The target is the regulator of nucleoside diphosphate kinase from Cytophagales.

Target sequence: MKEVQTLIVNSLDKKRLSKLFPVQQSYAELRDNIKLLEEKLGTAKTLTAKKVPPTVVTMNSRVEVKNLSLGRAMAVELVYPDAVDAARFKISIFSPLGAAIFGYSQGDEFLWAGRSGKNRFRIEKVLYQPESAGDYHL

Starting minibinder sequence: MEEEIERIVKKYAWIADEEELIEVVRQLLRKYGLKPEIVEVYDDEDGFVLEFRFRDGREVFRRVRKRRQ

Co-folded model of the target and the binder:
Amino acid sequence: MKEVQTLIVNSLDKKRLSKLFPVQQSYAELRDNIKLLEEKLGTAKTLTAKKVPPTVVTMNSRVEVKNLSLGRAMAVELVYPDAVDAARFKISIFSPLGAAIFGYSQGDEFLWAGRSGKNRFRIEKVLYQPESAGDYHL
Amino acid sequence: MEEEIERIVKKYAWIADEEELIEVVRQLLRKYGLKPEIVEVYDDEDGFVLEFRFRDGREVFRRVRKRRQ
Repeated sequence: MKEVQTLIVNSLDKKRLSKLFPVQQSYAELRDNIKLLEEKLGTAKTLTAKKVPPTVVTMNSRVEVKNLSLGRAMAVELVYPDAVDAARFKISIFSPLGAAIFGYSQGDEFLWAGRSGKNRFRIEKVLYQPESAGDYHL
Repeated sequence: MEEEIERIVKKYAWIADEEELIEVVRQLLRKYGLKPEIVEVYDDEDGFVLEFRFRDGREVFRRVRKRRQ
């Protein structure tokens, strides 16, 4: 299977993430997730925050993700490590799921290996995106 | 505590892998000052089972989940 989807990242998120990779790569358990993020940043279209479409999954976005194979959806907030809060469904960008959804747009589908094997997932809805809400200081 | 953790973990179980689920449990327990020594997650025919044990003087307890949705 081949996905030809144009991923989008805002320039600030790209800069912030690139600065974090060296430190986070010291944790062996994160290396695969960081490799995925590096690949995404290397191929994604970089836009300023004001030009990023409101349907793109960006840092600090709240996103509804659906596991199409199982028919279940969950809303998560994609955050930097210092803001992680599992009880409030704030997941790290460096977690397996966080790295998997970053840069996709609402309606995009992708295959991802979760607990039940490789399943088809969809970005169901971007519930909050800082850029579209004018929250550029995040 | 245990009911809140189960409720939250059930939501993650639909999309998170085993490693992420274990980290979720550890984060939730950390809020109560608890550090489990062993956390196990595994699937059975009707769902998944989440078990964790403590060595800090707390009782060892287990959580069994039989149904998936």

Every structure and binding outcome here is predicted, and none has been measured.

Trial 1 makes the binder mutation Arg68Ser, and predicted affinity is essentially unchanged. Neither version of this loop gives a reliable placement on the target, so the starting design remains the baseline.

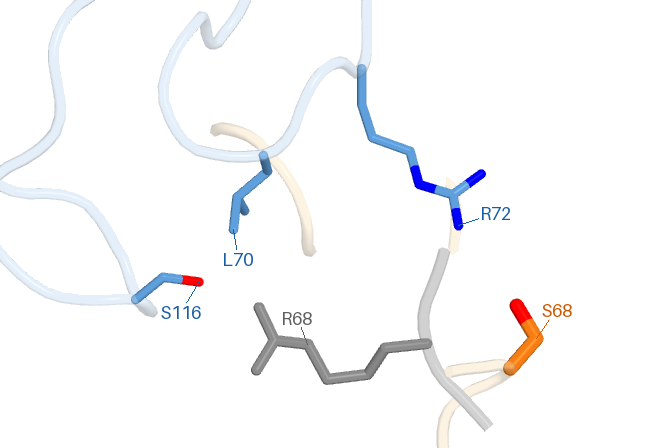
Arg68Ser, with the old side chain in gray, the new one in orange, and target Leu70, Arg72 and Ser116 in blue. The close-ups each come from a single predicted structure, whose polar contacts are dashed; only those that persist from model to model count as bonds in the text.

In trial 2, Trp14Pro+Asp43Ala scores above the baseline and replaces it. The binder now docks convincingly: Pro14, in a loop, rests against target Arg72 and forms a backbone hydrogen bond to target Asn67, while Ala43 on the first strand meets target Arg115. Proline may stiffen the loop into a useful shape, though either mutation could be responsible.

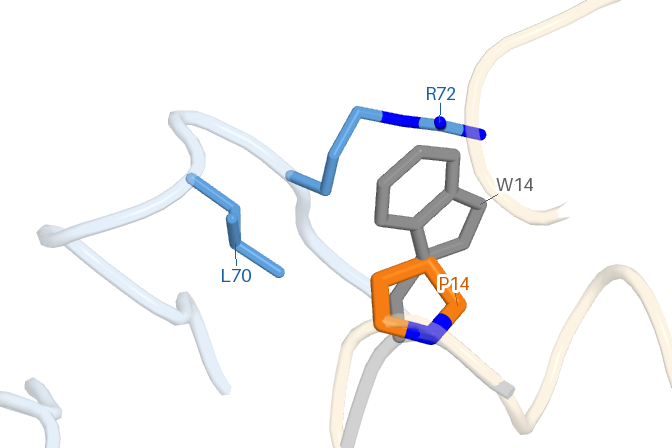
Trp14Pro beside target Leu70 and Arg72.

Trial 3, Tyr12Met+Gln27Lys, ranks far worse, and the docking becomes uncertain. Binder Tyr12 on the first helix and Gln27 on the second both hydrogen-bond to the backbone of target Ala86 in the baseline, so changing them together plausibly removes an anchor.

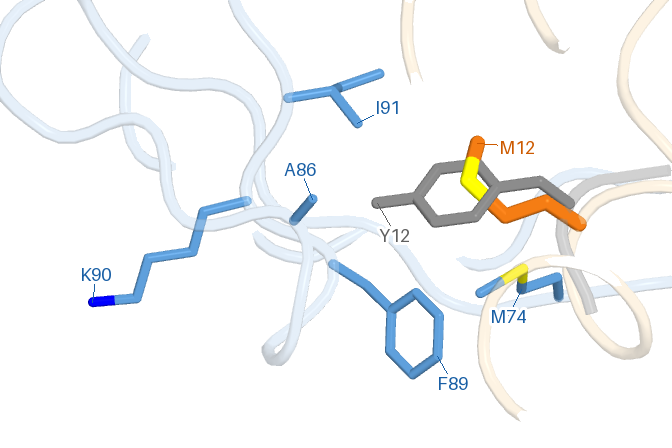
Tyr12Met among target Met74, Ala86, Phe89 and Ile91.

Ala43Gly, in trial 4, scores level with the baseline and is not adopted. Removing the methyl group ends steady contact with target Arg115, which suggests that this contact contributes little.

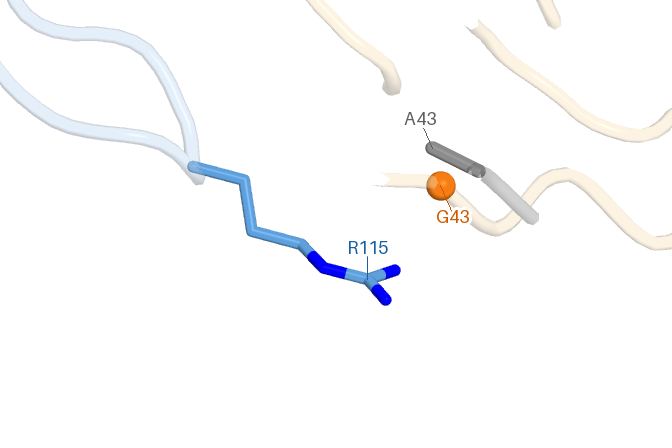
Ala43Gly next to target Arg115.

With Tyr12His+Glu18Tyr in trial 5, predicted affinity is far lower and no dependable binding mode emerges. Histidine offers a smaller, more polar ring to target Met74, Phe89 and Ile91, and tyrosine cannot reproduce the salt bridge from binder Glu18 to target Arg115. Either change could be costly.

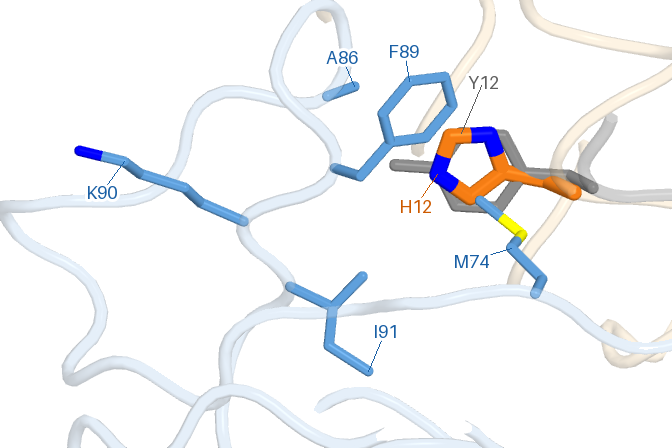
Tyr12His, laid onto the earlier design's pose, with target Met74, Ala86, Phe89 and Ile91.

Trial 6, Glu20Leu+Ala43Arg, is computed to be unfavorable, leaving the binder's placement unresolved. Leucine cannot make Glu20's hydrogen bonds to target Ser95 and the backbone of target Leu97, and the new arginine may repel target Arg115. The two effects cannot be separated.

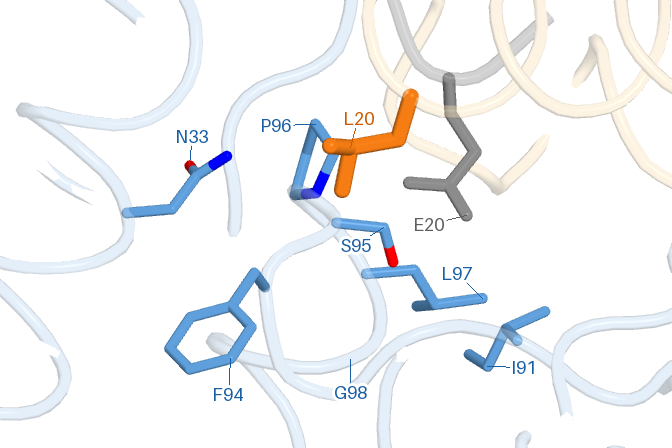
Glu20Leu, laid onto the earlier design's pose, near target Ser95, Pro96 and Leu97.

Glu19Arg+Glu23Phe ranks better in trial 7 and becomes the baseline. On the binder's second helix, Arg19 settles against target Pro96, which the glutamate only grazes. Phe23 turns a position without lasting contact into one that covers target Leu30, Ser95 and Pro96. Burying this largely nonpolar patch is a likely benefit, although the result belongs to the pair.

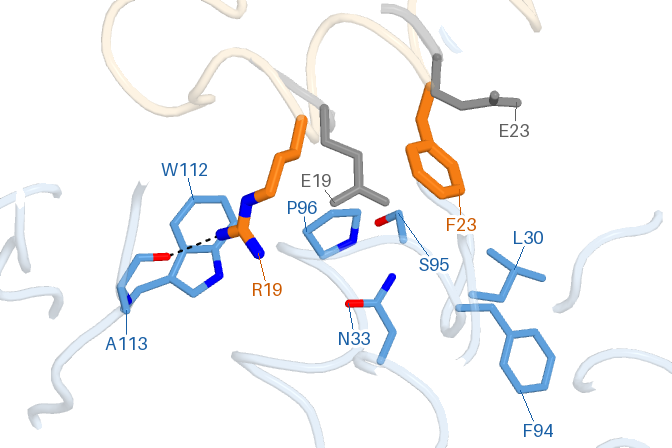
Glu19Arg+Glu23Phe with target Leu30, Asn33, Ser95 and Pro96.

Trial 8, Arg19Trp+Gln27Phe, scores far below the baseline and yields no trustworthy complex. Phenylalanine lacks the amide with which Gln27 hydrogen-bonds to the target backbone at Val84 and Ala86, and tryptophan may fit poorly beside target Pro96.

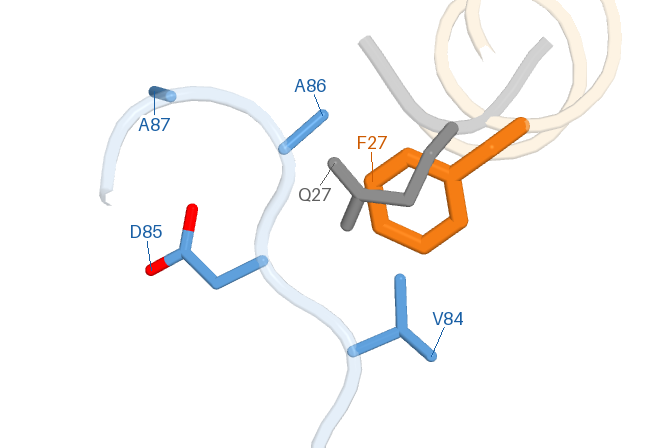
Gln27Phe alongside target Val84, Asp85, Ala86 and Ala87.

For Ile8Gly+Arg19Val, trial 9, predicted affinity is much lower, again without a settled binding mode. Glycine removes the side chain that lies against target Ala87, and valine may not reach target Pro96. Both are also poorer helix formers, so the binder's fold could suffer.

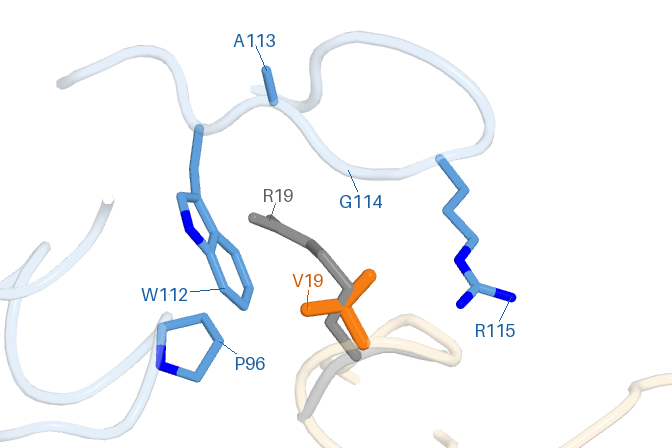
Arg19Val near target Pro96, Trp112 and Arg115.

Trial 10 introduces Asp17Glu+Gln69Tyr, which ranks worse. The longer Glu17 lies against target Trp112, while Tyr69 finds no consistent partner. Binder Arg30 gains a salt bridge to target Glu29, but the hydrogen bond to target Asn67 and some packing at target Val84 and Ala87 disappear, perhaps outweighing the gains.

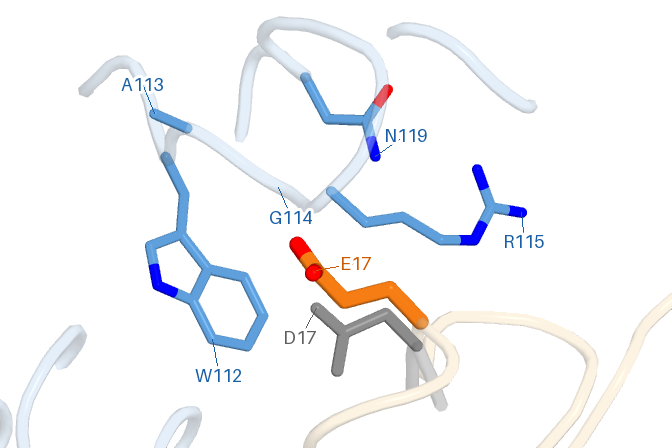
Asp17Glu beside target Trp112, Ala113 and Gly114.

In trial 11, Lys11Trp+Arg19Tyr is computed to be unfavorable. Trp11 keeps the contact with target Phe89 and adds target Ala87, while Tyr19 leaves target Pro96 for target Gly114 and Arg115. The larger rings may shift the interface, since binder Pro14 loses its hydrogen bond and binder Leu28 its contact with target Ala87.

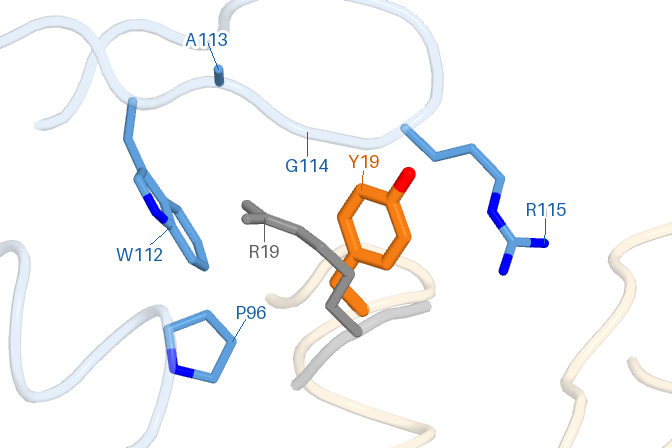
Arg19Tyr with target Pro96, Gly114 and Arg115.

Ile15Val+Asp17Asn gives higher predicted affinity in trial 12 and is carried forward. Where Asp17 only brushes the target, Asn17 leans on target Trp112 and hydrogen-bonds to the backbone of target Ala113, plausibly because an amide can donate a hydrogen bond. The smaller Val15 trades target Asn67 and Leu97 for target Arg72 and Phe121. The pair prevails even though binder Pro14 loses its hydrogen bond.

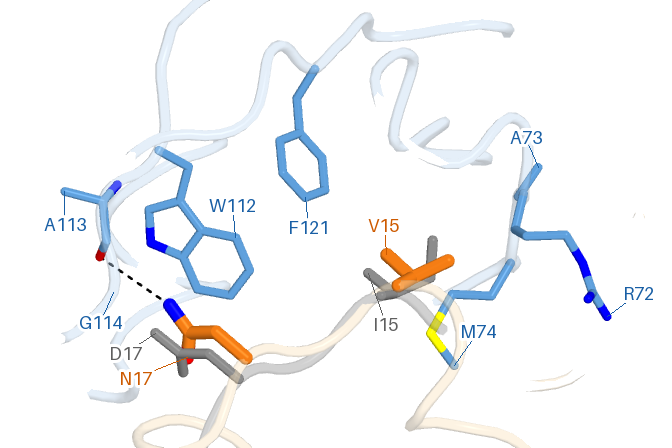
Ile15Val+Asp17Asn among target Arg72, Met74, Trp112, Ala113 and Phe121.

Trial 13, Glu20Phe+Gln27Asp, scores above the baseline and takes its place. Phe20 gives up the glutamate's hydrogen bonds but spreads across target Ile91, Ser95, Pro96, Leu97 and Trp112, a mostly hydrophobic surface that should suit an aromatic ring. Asp27 retains a hydrogen bond to the backbone of target Ala86, despite lying near the like charge of target Asp85. Binder Pro14 also regains its bond to target Asn67.

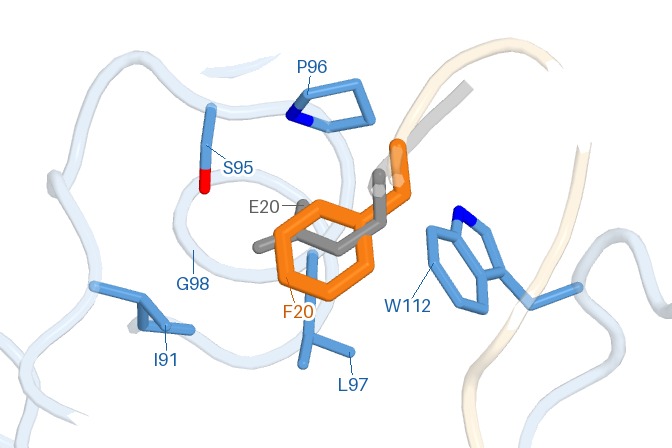
Glu20Phe amid target Ile91, Ser95, Pro96, Leu97 and Trp112.

Trial 14 makes Tyr12Met alone, and it ranks far worse. Methionine still touches target Met74 and Phe89, but loses both the packing and the backbone hydrogen bond at target Ala86. This points to tyrosine's combination of ring and hydroxyl as something a flexible hydrophobic chain cannot replace.

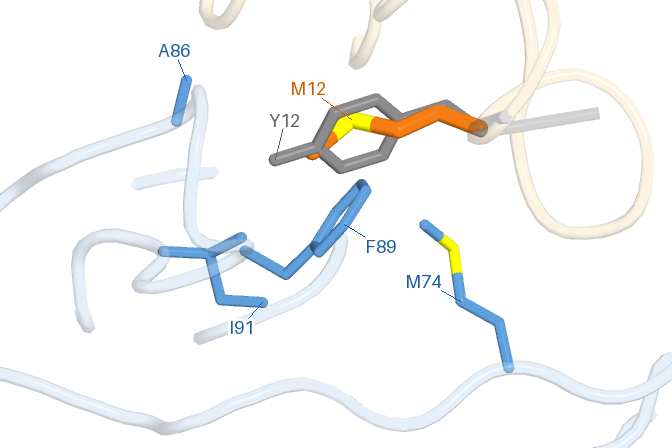
Tyr12Met with target Met74, Ala86, Phe89 and Ile91.

Asp44Arg+Arg68Val, trial 15, is computed to be favorable and joins the baseline. Binder position 44 hydrogen-bonds to target Arg115 through its backbone with either side chain, and Val68 has no stable target contact. Binder Ala43 now packs against that arginine, and the backbone of binder Glu45 bonds to it. The loop may be better seated, a benefit that charge alone would not suggest.

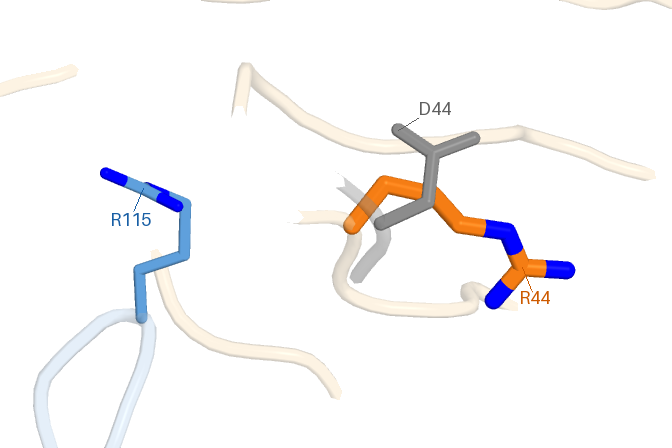
Asp44Arg next to target Arg115.

With Lys66Val in trial 16, predicted affinity is higher, and the mutation is kept. Neither residue holds a contact with the target, so direct interactions do not explain the result; valine may stabilize the binder's third strand. Elsewhere, binder Lys31 gains a hydrogen bond to the backbone of target Val84, while binder Arg19 loses one to target Asn33.

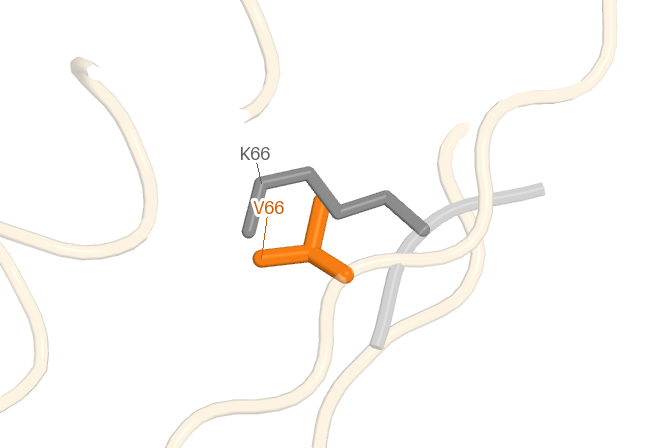
Lys66Val, with no target residue close enough to be drawn.

Trial 17, the reversion Phe20Glu, scores below the baseline. Glutamate restores the hydrogen bonds at target Ser95 and Leu97 but gives up packing against target Ile91, Pro96 and Trp112. Because only one residue changes, this supports the inference that nonpolar coverage is worth more here than those bonds.

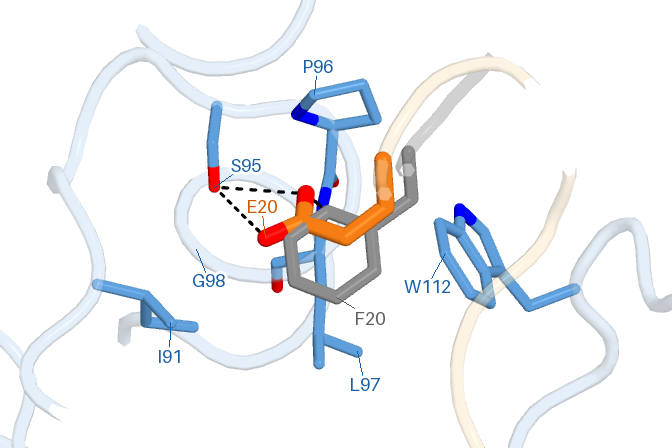
Phe20Glu among target Ile91, Ser95, Pro96, Leu97 and Trp112.

In trial 18, Ala16Met+Asn17Phe ranks far worse. Met16 reaches target Met74, Leu97 and Trp112, where alanine has only glancing contacts elsewhere. Phe17 lies along target Trp112, Ala113 and Gly114 without asparagine's hydrogen bond, and binder Pro14 loses its bond to target Asn67. The added bulk appears to displace the binder's loop, so more packing need not mean a better fit.

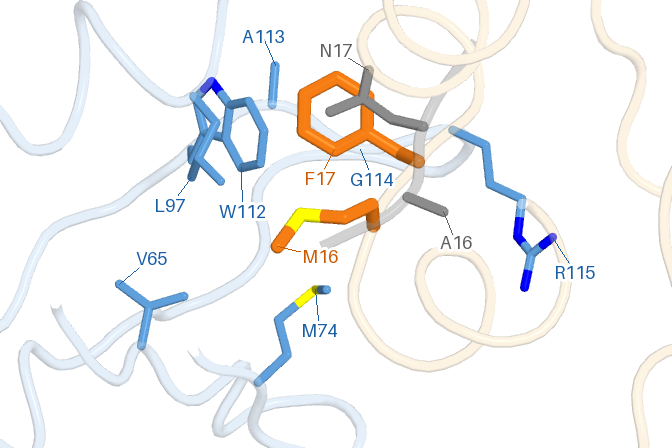
Ala16Met+Asn17Phe with target Met74, Leu97, Trp112 and Ala113.

Pro14Glu lowers predicted affinity in trial 19. Glutamate stays against target Arg72 without forming a salt bridge, and the position loses its backbone hydrogen bond to target Asn67 and its packing against target Ala73 and Met74. Proline's rigid ring probably holds the loop in place for those contacts.

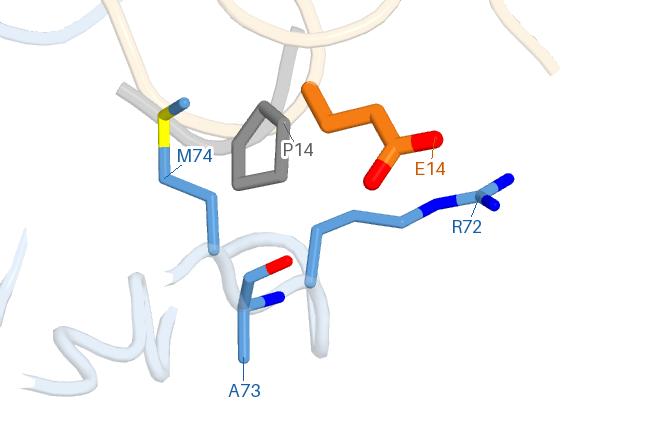
Pro14Glu beside target Arg72, Ala73 and Met74.

The best design overall is the baseline from trial 16, which ranks far better than the start and has a confidently predicted interface. It carries Trp14Pro+Ile15Val+Asp17Asn+Glu19Arg+Glu20Phe+Glu23Phe+Gln27Asp+Asp43Ala+Asp44Arg+Lys66Val+Arg68Val.

Final sequence: MEEEIERIVKKYAPVANERFLIFVVRDLLRKYGLKPEIVEVYAREDGFVLEFRFRDGREVFRRVRVRVQ

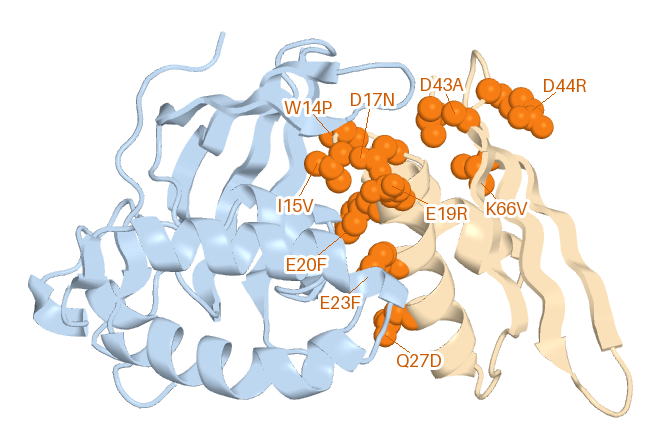
The final complex, with the target in pale blue, the binder in pale orange, and side chains that differ from the start as orange spheres.

Against this target, the predictions favor aromatic rings on nonpolar patches, supported by hydrogen bonds involving backbone atoms. The clearest evidence, from single mutations, is for three binder residues: Tyr12, which packs against target Met74 and Phe89 and bonds to target Ala86; Pro14, beside target Asn67 and Arg72; and Phe20, over target Ile91, Pro96, Leu97 and Trp112.

Paired mutations suggest, less firmly, a compact hydrophobic residue at binder position 15, a small amide at 17, an aromatic ring at 23, and a side chain at 27 that can hydrogen-bond to target Ala86. Binder residues 43 to 45 hold target Arg115 through packing and backbone hydrogen bonds, and binder Arg26 pairs with target Glu29. Valine is also favored at binder position 66, away from direct contact.

The predictions argue against replacing binder Tyr12 with methionine, putting glutamate at binder position 14 or 20, and enlarging binder positions 16 and 17 together. Added bulk fares well when it covers a nonpolar patch, and poorly when it comes at the expense of the hydrogen bonds made by the binder's loop.